Designing a nanobody against PqqD

The target is coenzyme PQQ synthesis protein D (PqqD) from Streptosporangiaceae, or possibly one domain of it. The site considered here spans helices, strands and the loops beside them. The binder is a 122-residue nanobody with three binding loops, CDR1, CDR2 and CDR3. Every structure and outcome described here comes from computational prediction, not from measurement.

Target sequence: MSYVRHPQVLWDDVDGQLVLCHTETAQYYELNPMGEKLWRACDGIDLEAMTRLLAETHPEVDLASLAGDVRSYVATLLEENLLCLREG

Starting nanobody: QVQLQESGGGLVQAGGSLRLSCAKSGRTLSTNVIGWFRQAPGKEREFVAAIRWYSGSTNYADSVKGRFTILRDKGMNTAYLQMNSLEPEDTAVYYCAASKDLPPPGGEYDFWGQGTQVTVSS

Residues are numbered sequentially along each chain, not by an antibody scheme. Each trial changes the best design so far and is compared with it. At first that is the starting nanobody, which has no reliably predicted position on the target.

What happens with L29Y+R52F, which puts aromatic rings in CDR1 and CDR2? Predicted affinity decreases, and the starting design stays. Neither version docks convincingly, so contacts cannot explain the difference.

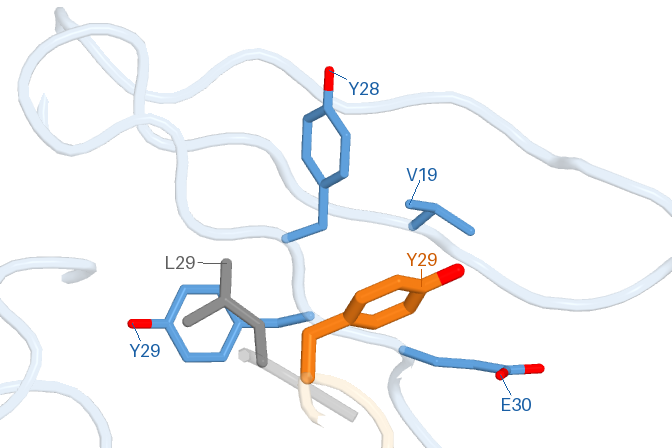
L29Y near target Val19, Tyr28, Tyr29 and Glu30, with the old binder laid onto the new pose; in close-ups the old side chain is gray, the new one orange and target residues blue. Throughout, dashed lines are the polar contacts of just the one model drawn; the text goes by what most predictions agree on, which may be fewer bonds.

What does T31I, in CDR1, do? Computed binding goes up sharply, and the change is kept. The nanobody now settles into a definite position, yet its Ile31 only grazes target Asn32. Direct contact does not explain so large a gain; replacing a hydroxyl with a hydrocarbon group may instead affect the shape of the loop.

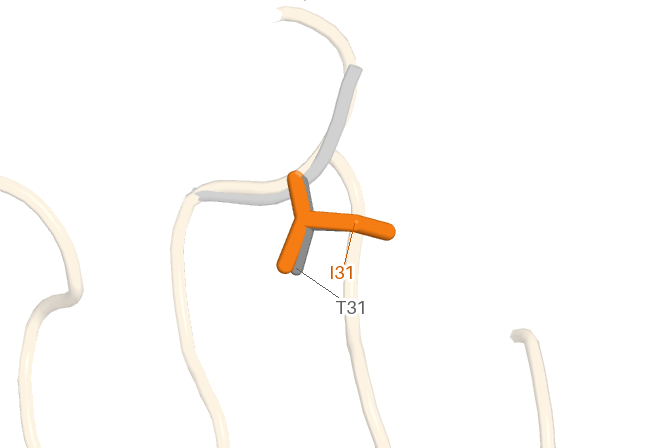
T31I, with no target residue close enough to be drawn.

How does Y54F+S55Y, in CDR2, fare? The pair is predicted to be helpful and is carried forward. Binder Phe54 lies against target Ser72, Tyr73 and Thr76 as Tyr54 did, though a backbone hydrogen bond to Ser72 disappears. At binder position 55, serine's hydrogen bond to target Asp69 gives way to a ring resting on Gly68 and Asp69. Binder Leu29 also reaches target Thr76, and binder Leu102 reaches Asp69. Broader coverage of this helix may outweigh the lost hydrogen bonds, but neither change can be credited alone.

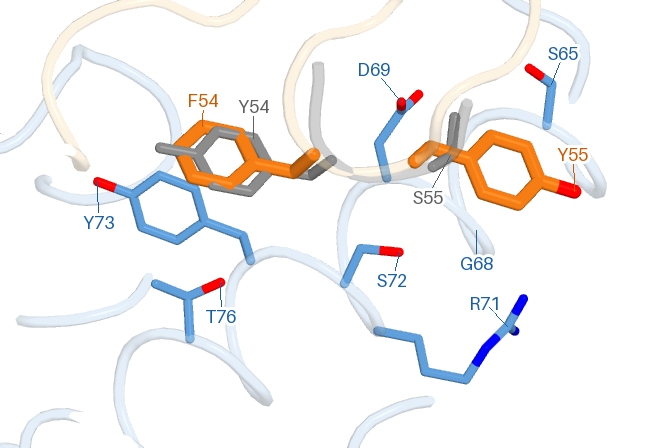
Y54F+S55Y beside target Gly68, Asp69, Ser72, Tyr73 and Thr76.

What follows from R52Y+D101T, which removes a charge from both CDR2 and CDR3? Predicted affinity decreases greatly, so the pair is dropped. Binder Arg52 had a salt bridge to target Asp69 and a hydrogen bond to Ser65, while binder Asp101 hydrogen-bonded to target His58. Neither replacement holds a lasting contact. The nanobody shifts, gaining contacts through CDR1 while its Phe54 and Tyr55 lose part of their hold on the helix.

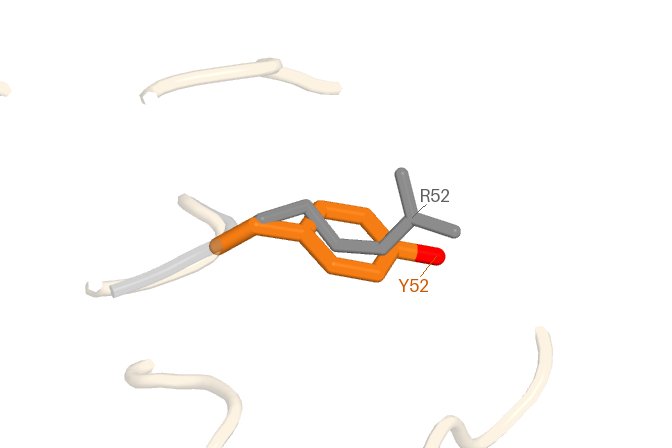
R52Y, with the old binder laid onto the new pose and no target residue close enough to be drawn.

What about R52G+Y55R, which moves the arginine along CDR2? Computed binding goes down, and the best design so far stands. Binder Gly52 makes no stable contact, but Arg55 takes over the salt bridge to target Asp69 and hydrogen-bonds to Ser65. Binder Lys100 leaves target Pro33. The relocated charge may make up for part of the loss, though evidently not all.

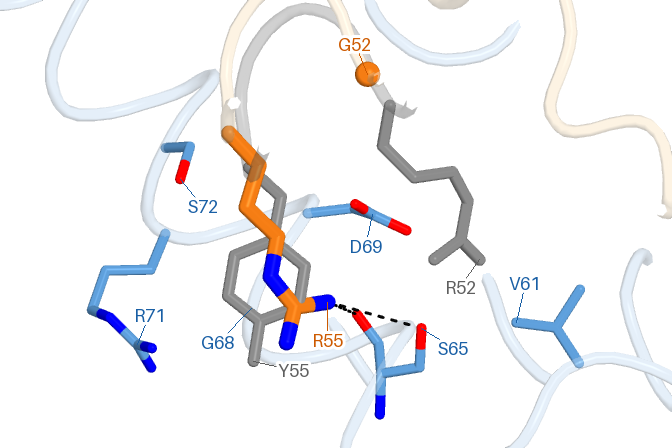
R52G+Y55R near target Ser65, Gly68 and Asp69.

What is the effect of Y55S+P105R, in CDR2 and CDR3? It is predicted to be harmful and is not kept. Binder Ser55 regains its hydrogen bond to target Asp69, but binder Phe54 loses target Thr76 and binder Leu102 loses Asp69. Binder position 105 has no persistent contact as either proline or arginine. This fits a preference for tyrosine at 55, although removing the proline could also disturb CDR3.

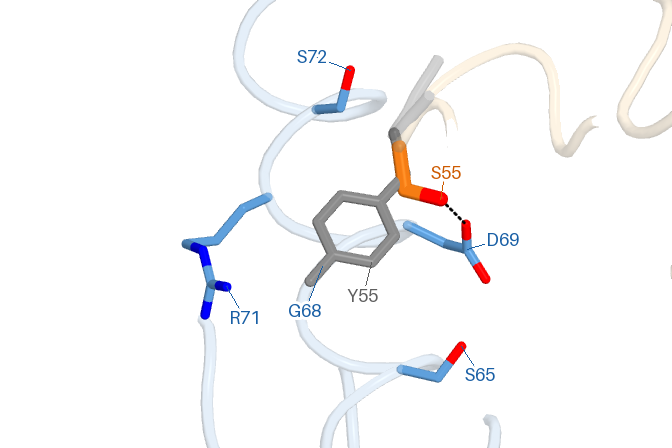
Y55S near target Ser65, Gly68, Asp69 and Ser72.

How does F54I, in CDR2, compare? Predicted affinity decreases, so phenylalanine stays. Binder Ile54 still meets target Ser72 and Tyr73 but no longer Thr76, and small gains elsewhere do not compensate. Both side chains are hydrophobic, so the reach and flat shape of the ring probably matter.

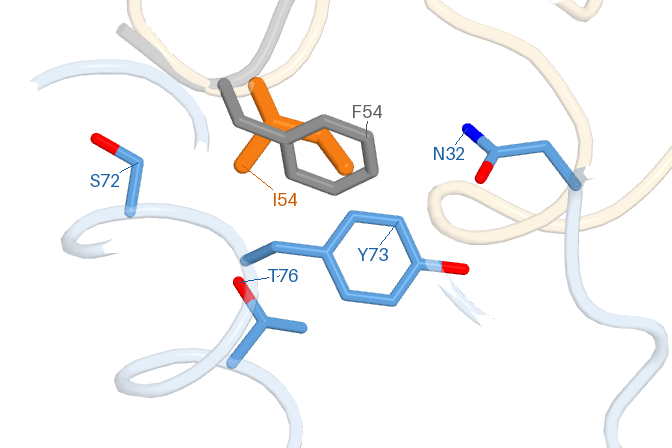
F54I beside target Asn32, Ser72, Tyr73 and Thr76.

What comes of L29R+K100T, in CDR1 and CDR3? Computed binding goes down steeply, and the pair is discarded. Binder Leu29 had nestled among target Tyr29, Leu31, Tyr73, Thr76 and Leu77, its backbone hydrogen-bonded to Asn32 and Tyr73, while binder Lys100 rested on target Pro33. The variant has no dependable docking position. Putting a charge into that largely hydrophobic pocket is a likely cause, though the loss of the lysine may contribute.

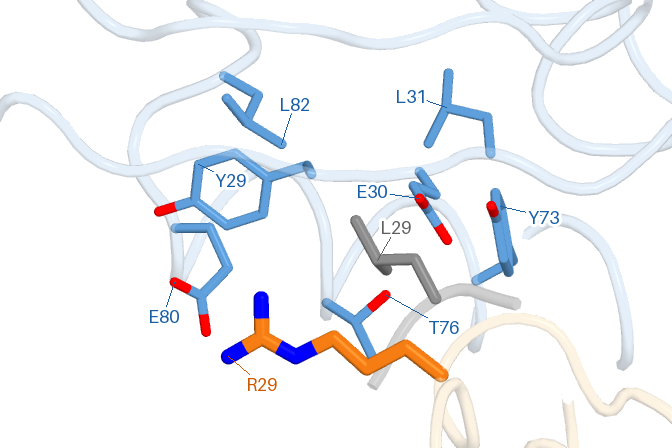
L29R near target Tyr29, Leu31, Tyr73 and Thr76.

What happens when R27M+R52H replaces arginines in CDR1 and CDR2? The pair is predicted to be very harmful and is set aside. Binder Met27 keeps the arginine's contact with target Glu30 and adds Tyr29. Binder His52, however, holds neither Ser65 nor Asp69 of the target, and binder Lys100 slips off target Pro33. Histidine is shorter and mostly uncharged, which probably makes it a poor partner for the aspartate.

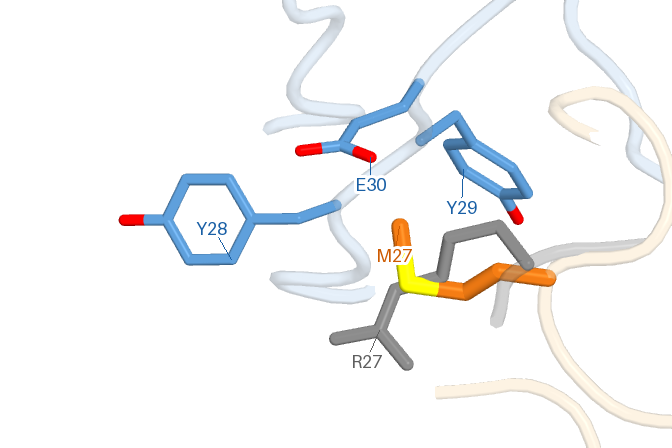
R27M beside target Tyr28, Tyr29 and Glu30.

How does F54W+D101Q, in CDR2 and CDR3, turn out? Predicted affinity decreases markedly, and neither change is kept. Binder Trp54 sits on target Met34, Asp69 and Tyr73, leaving Ser72 and Thr76, and binder Gln101 loses the aspartate's hold on target His58. The nanobody moves, and its Arg52 parts from target Ser65 and Asp69. Tryptophan may be too bulky for the original spot, but the effects cannot be separated.

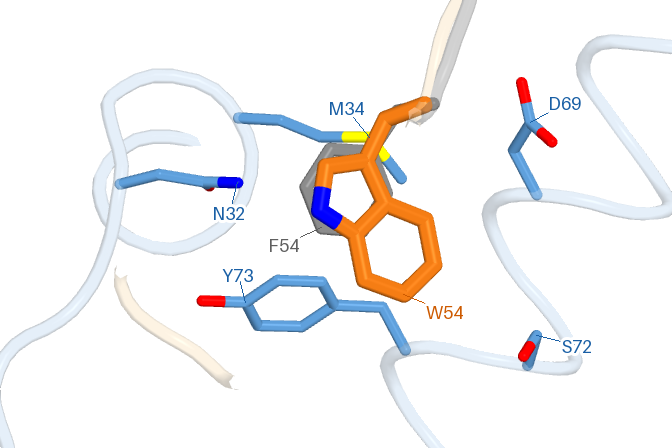
F54W near target Met34, Asp69 and Tyr73, with the old binder laid onto the new pose.

What does S30K+N32P do in CDR1? Computed binding goes down a long way, so the design stays as it was. Binder Ser30 had only brushed target Glu30 and Asn32, and binder Asn32 had been just as lightly engaged with target Asn32, Met34 and Tyr73. Even so, the variant cannot be placed with confidence. Such faint contacts do not explain this; proline may force the loop out of shape.

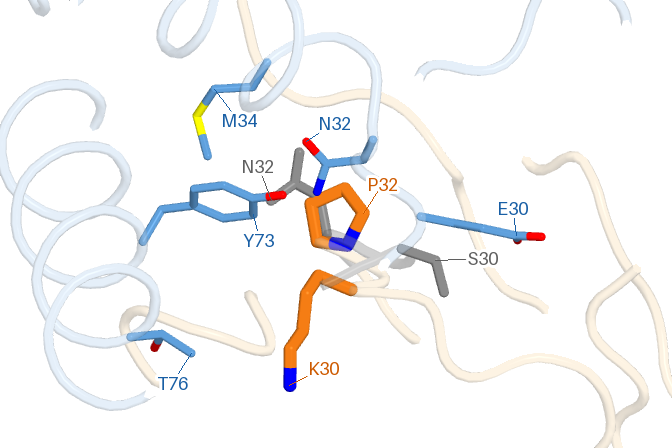
S30K+N32P near target Glu30, Asn32, Met34 and Tyr73, with the variant laid onto the earlier design's pose.

What about R52N by itself, in CDR2? Predicted affinity decreases sharply, and arginine is retained. Binder Asn52 hydrogen-bonds to target Asp69, but the salt bridge and the bond to Ser65 are gone, and binder Leu102 also leaves Asp69. This trial isolates position 52 and suggests that a short, neutral hydrogen-bond donor cannot replace a long, positive side chain.

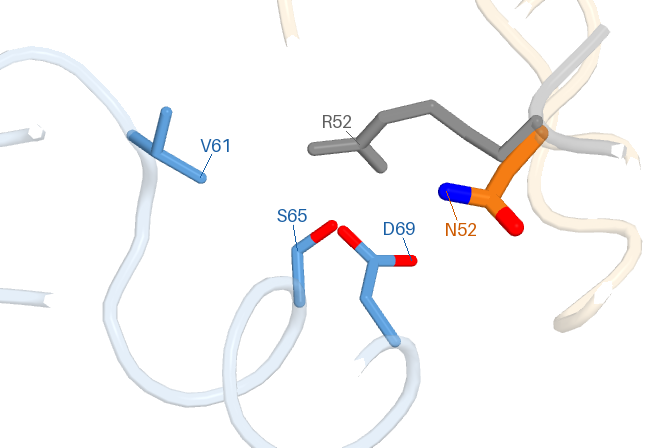
R52N near target Val61, Ser65 and Asp69.

How does R52D+D101Y, in CDR2 and CDR3, fare? It is predicted to be strongly harmful and goes no further. No credible docking position remains. Binder Asp52 would face target Asp69 with a like charge, plausibly turning attraction into repulsion, and the binder also gives up the aspartate that bonded to target His58.

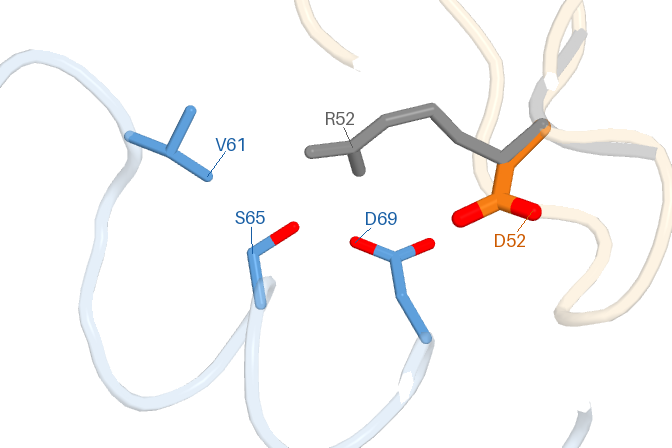
R52D near target Val61, Ser65 and Asp69, with the variant laid onto the earlier design's pose.

What is the result of R27F+L29T, in CDR1? Computed binding goes down, and the pair is left behind. Binder Phe27 lies on target Tyr28 and Tyr29 instead of Glu30. Binder Thr29 preserves the backbone hydrogen bonds and adds a bond to the backbone of target Glu30, but it packs only against Leu31 and Tyr73, losing Tyr29, Thr76 and Leu77. An underfilled pocket may be the cost.

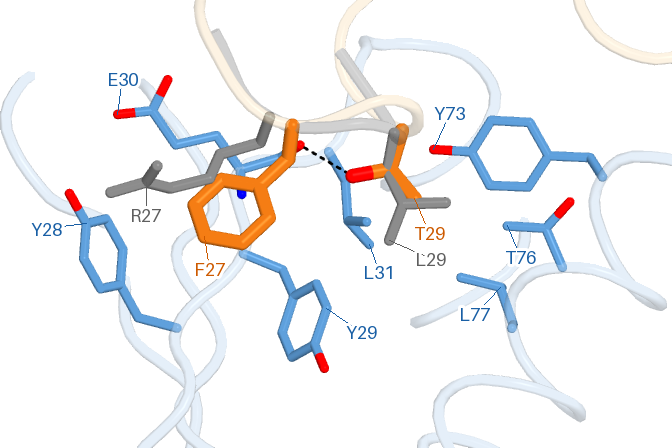
R27F+L29T beside target Tyr28, Tyr29, Leu31, Tyr73, Thr76 and Leu77.

What does V33A do in CDR1? It is predicted to be harmless, with computed binding about level, and is not adopted. Neither valine nor alanine at binder position 33 stays in touch with the target, which fits the lack of effect.

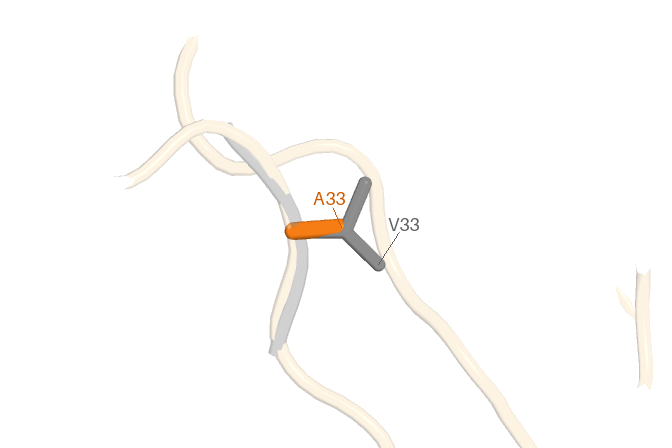
V33A, with no target residue close enough to be drawn.

And what happens with N32F+V33A, in the same loop? Predicted affinity increases, and this becomes the best design so far. Where binder Asn32 only skimmed the surface, Phe32 rests against target Asp69. Binder Ile31 gains a backbone hydrogen bond to target Asn32, binder Leu102 trades target Asp69 for Leu66, and binder Asp101 loses its hydrogen bond to target His58. Ala33 still makes no lasting contact and did little alone, so the new ring probably supplies the gain.

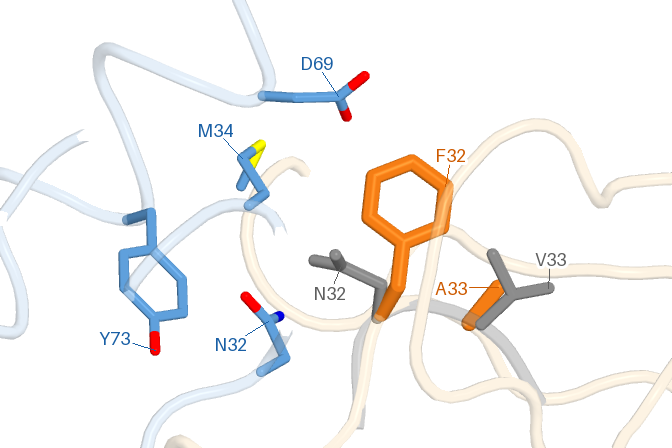
N32F+V33A near target Asn32, Met34, Asp69 and Tyr73.

What follows from R27L+L102N, in CDR1 and CDR3? Computed binding goes down heavily, and the pair is dropped. Binder Leu27 keeps target Tyr29 and reaches Glu80, but lacks the arginine's hydrogen bond to the Tyr28 backbone. Binder Leu102 had covered target His58, Val61 and Leu66, whereas polar Asn102 holds none of them. The nanobody shifts, and its Arg52 pairs with target Glu60 instead of Asp69. Losing the hydrophobic contact may drive this, though neither change is tried alone.

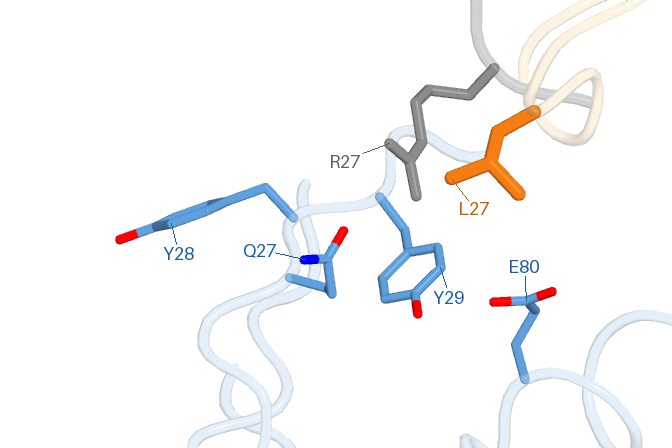
R27L near target Gln27, Tyr28, Tyr29 and Glu80.

The best design overall carries T31I+N32F+V33A+Y54F+S55Y. Its predicted affinity is far higher than at the start, and its interface is modelled with confidence.

Final nanobody: QVQLQESGGGLVQAGGSLRLSCAKSGRTLSIFAIGWFRQAPGKEREFVAAIRWFYGSTNYADSVKGRFTILRDKGMNTAYLQMNSLEPEDTAVYYCAASKDLPPPGGEYDFWGQGTQVTVSS

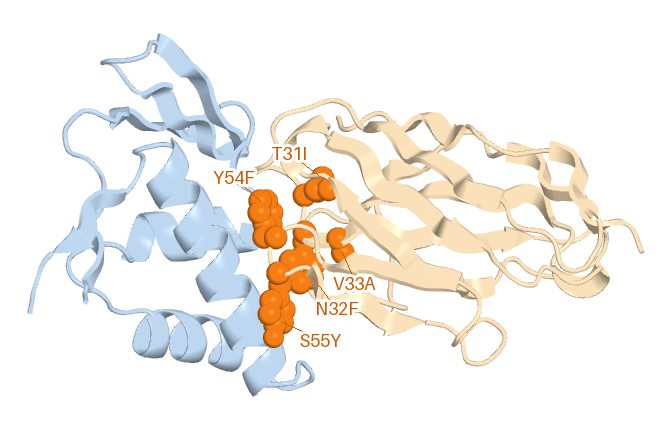
The whole final complex, with the target pale blue, the binder pale orange and the side chains that differ from the start as orange spheres.

What does this target want from a binder? The predictions favor a long, positive side chain at binder position 52, where arginine pairs with target Asp69. They favor leucine at 29, filling the pocket of target Tyr29, Leu31, Tyr73, Thr76 and Leu77, and isoleucine at 31, perhaps for loop shape. Along the target helix they favor aromatic rings: binder Phe32 on Asp69, Tyr55 on Gly68 and Asp69, and Phe54 on Ser72, Tyr73 and Thr76. With less certainty, they support keeping binder Leu102 on the patch around target Val61 and Leu66, Arg27 beside target Tyr28 and Tyr29, and Lys100 and Asp101 against target Pro33. Binder position 33 tolerates valine or alanine.

The predictions argue most clearly against replacing binder Arg52 or putting isoleucine at 54. On the weaker evidence of paired changes, they also discourage charged or small polar residues at 29, proline at 32, tryptophan at 54 and asparagine at 102.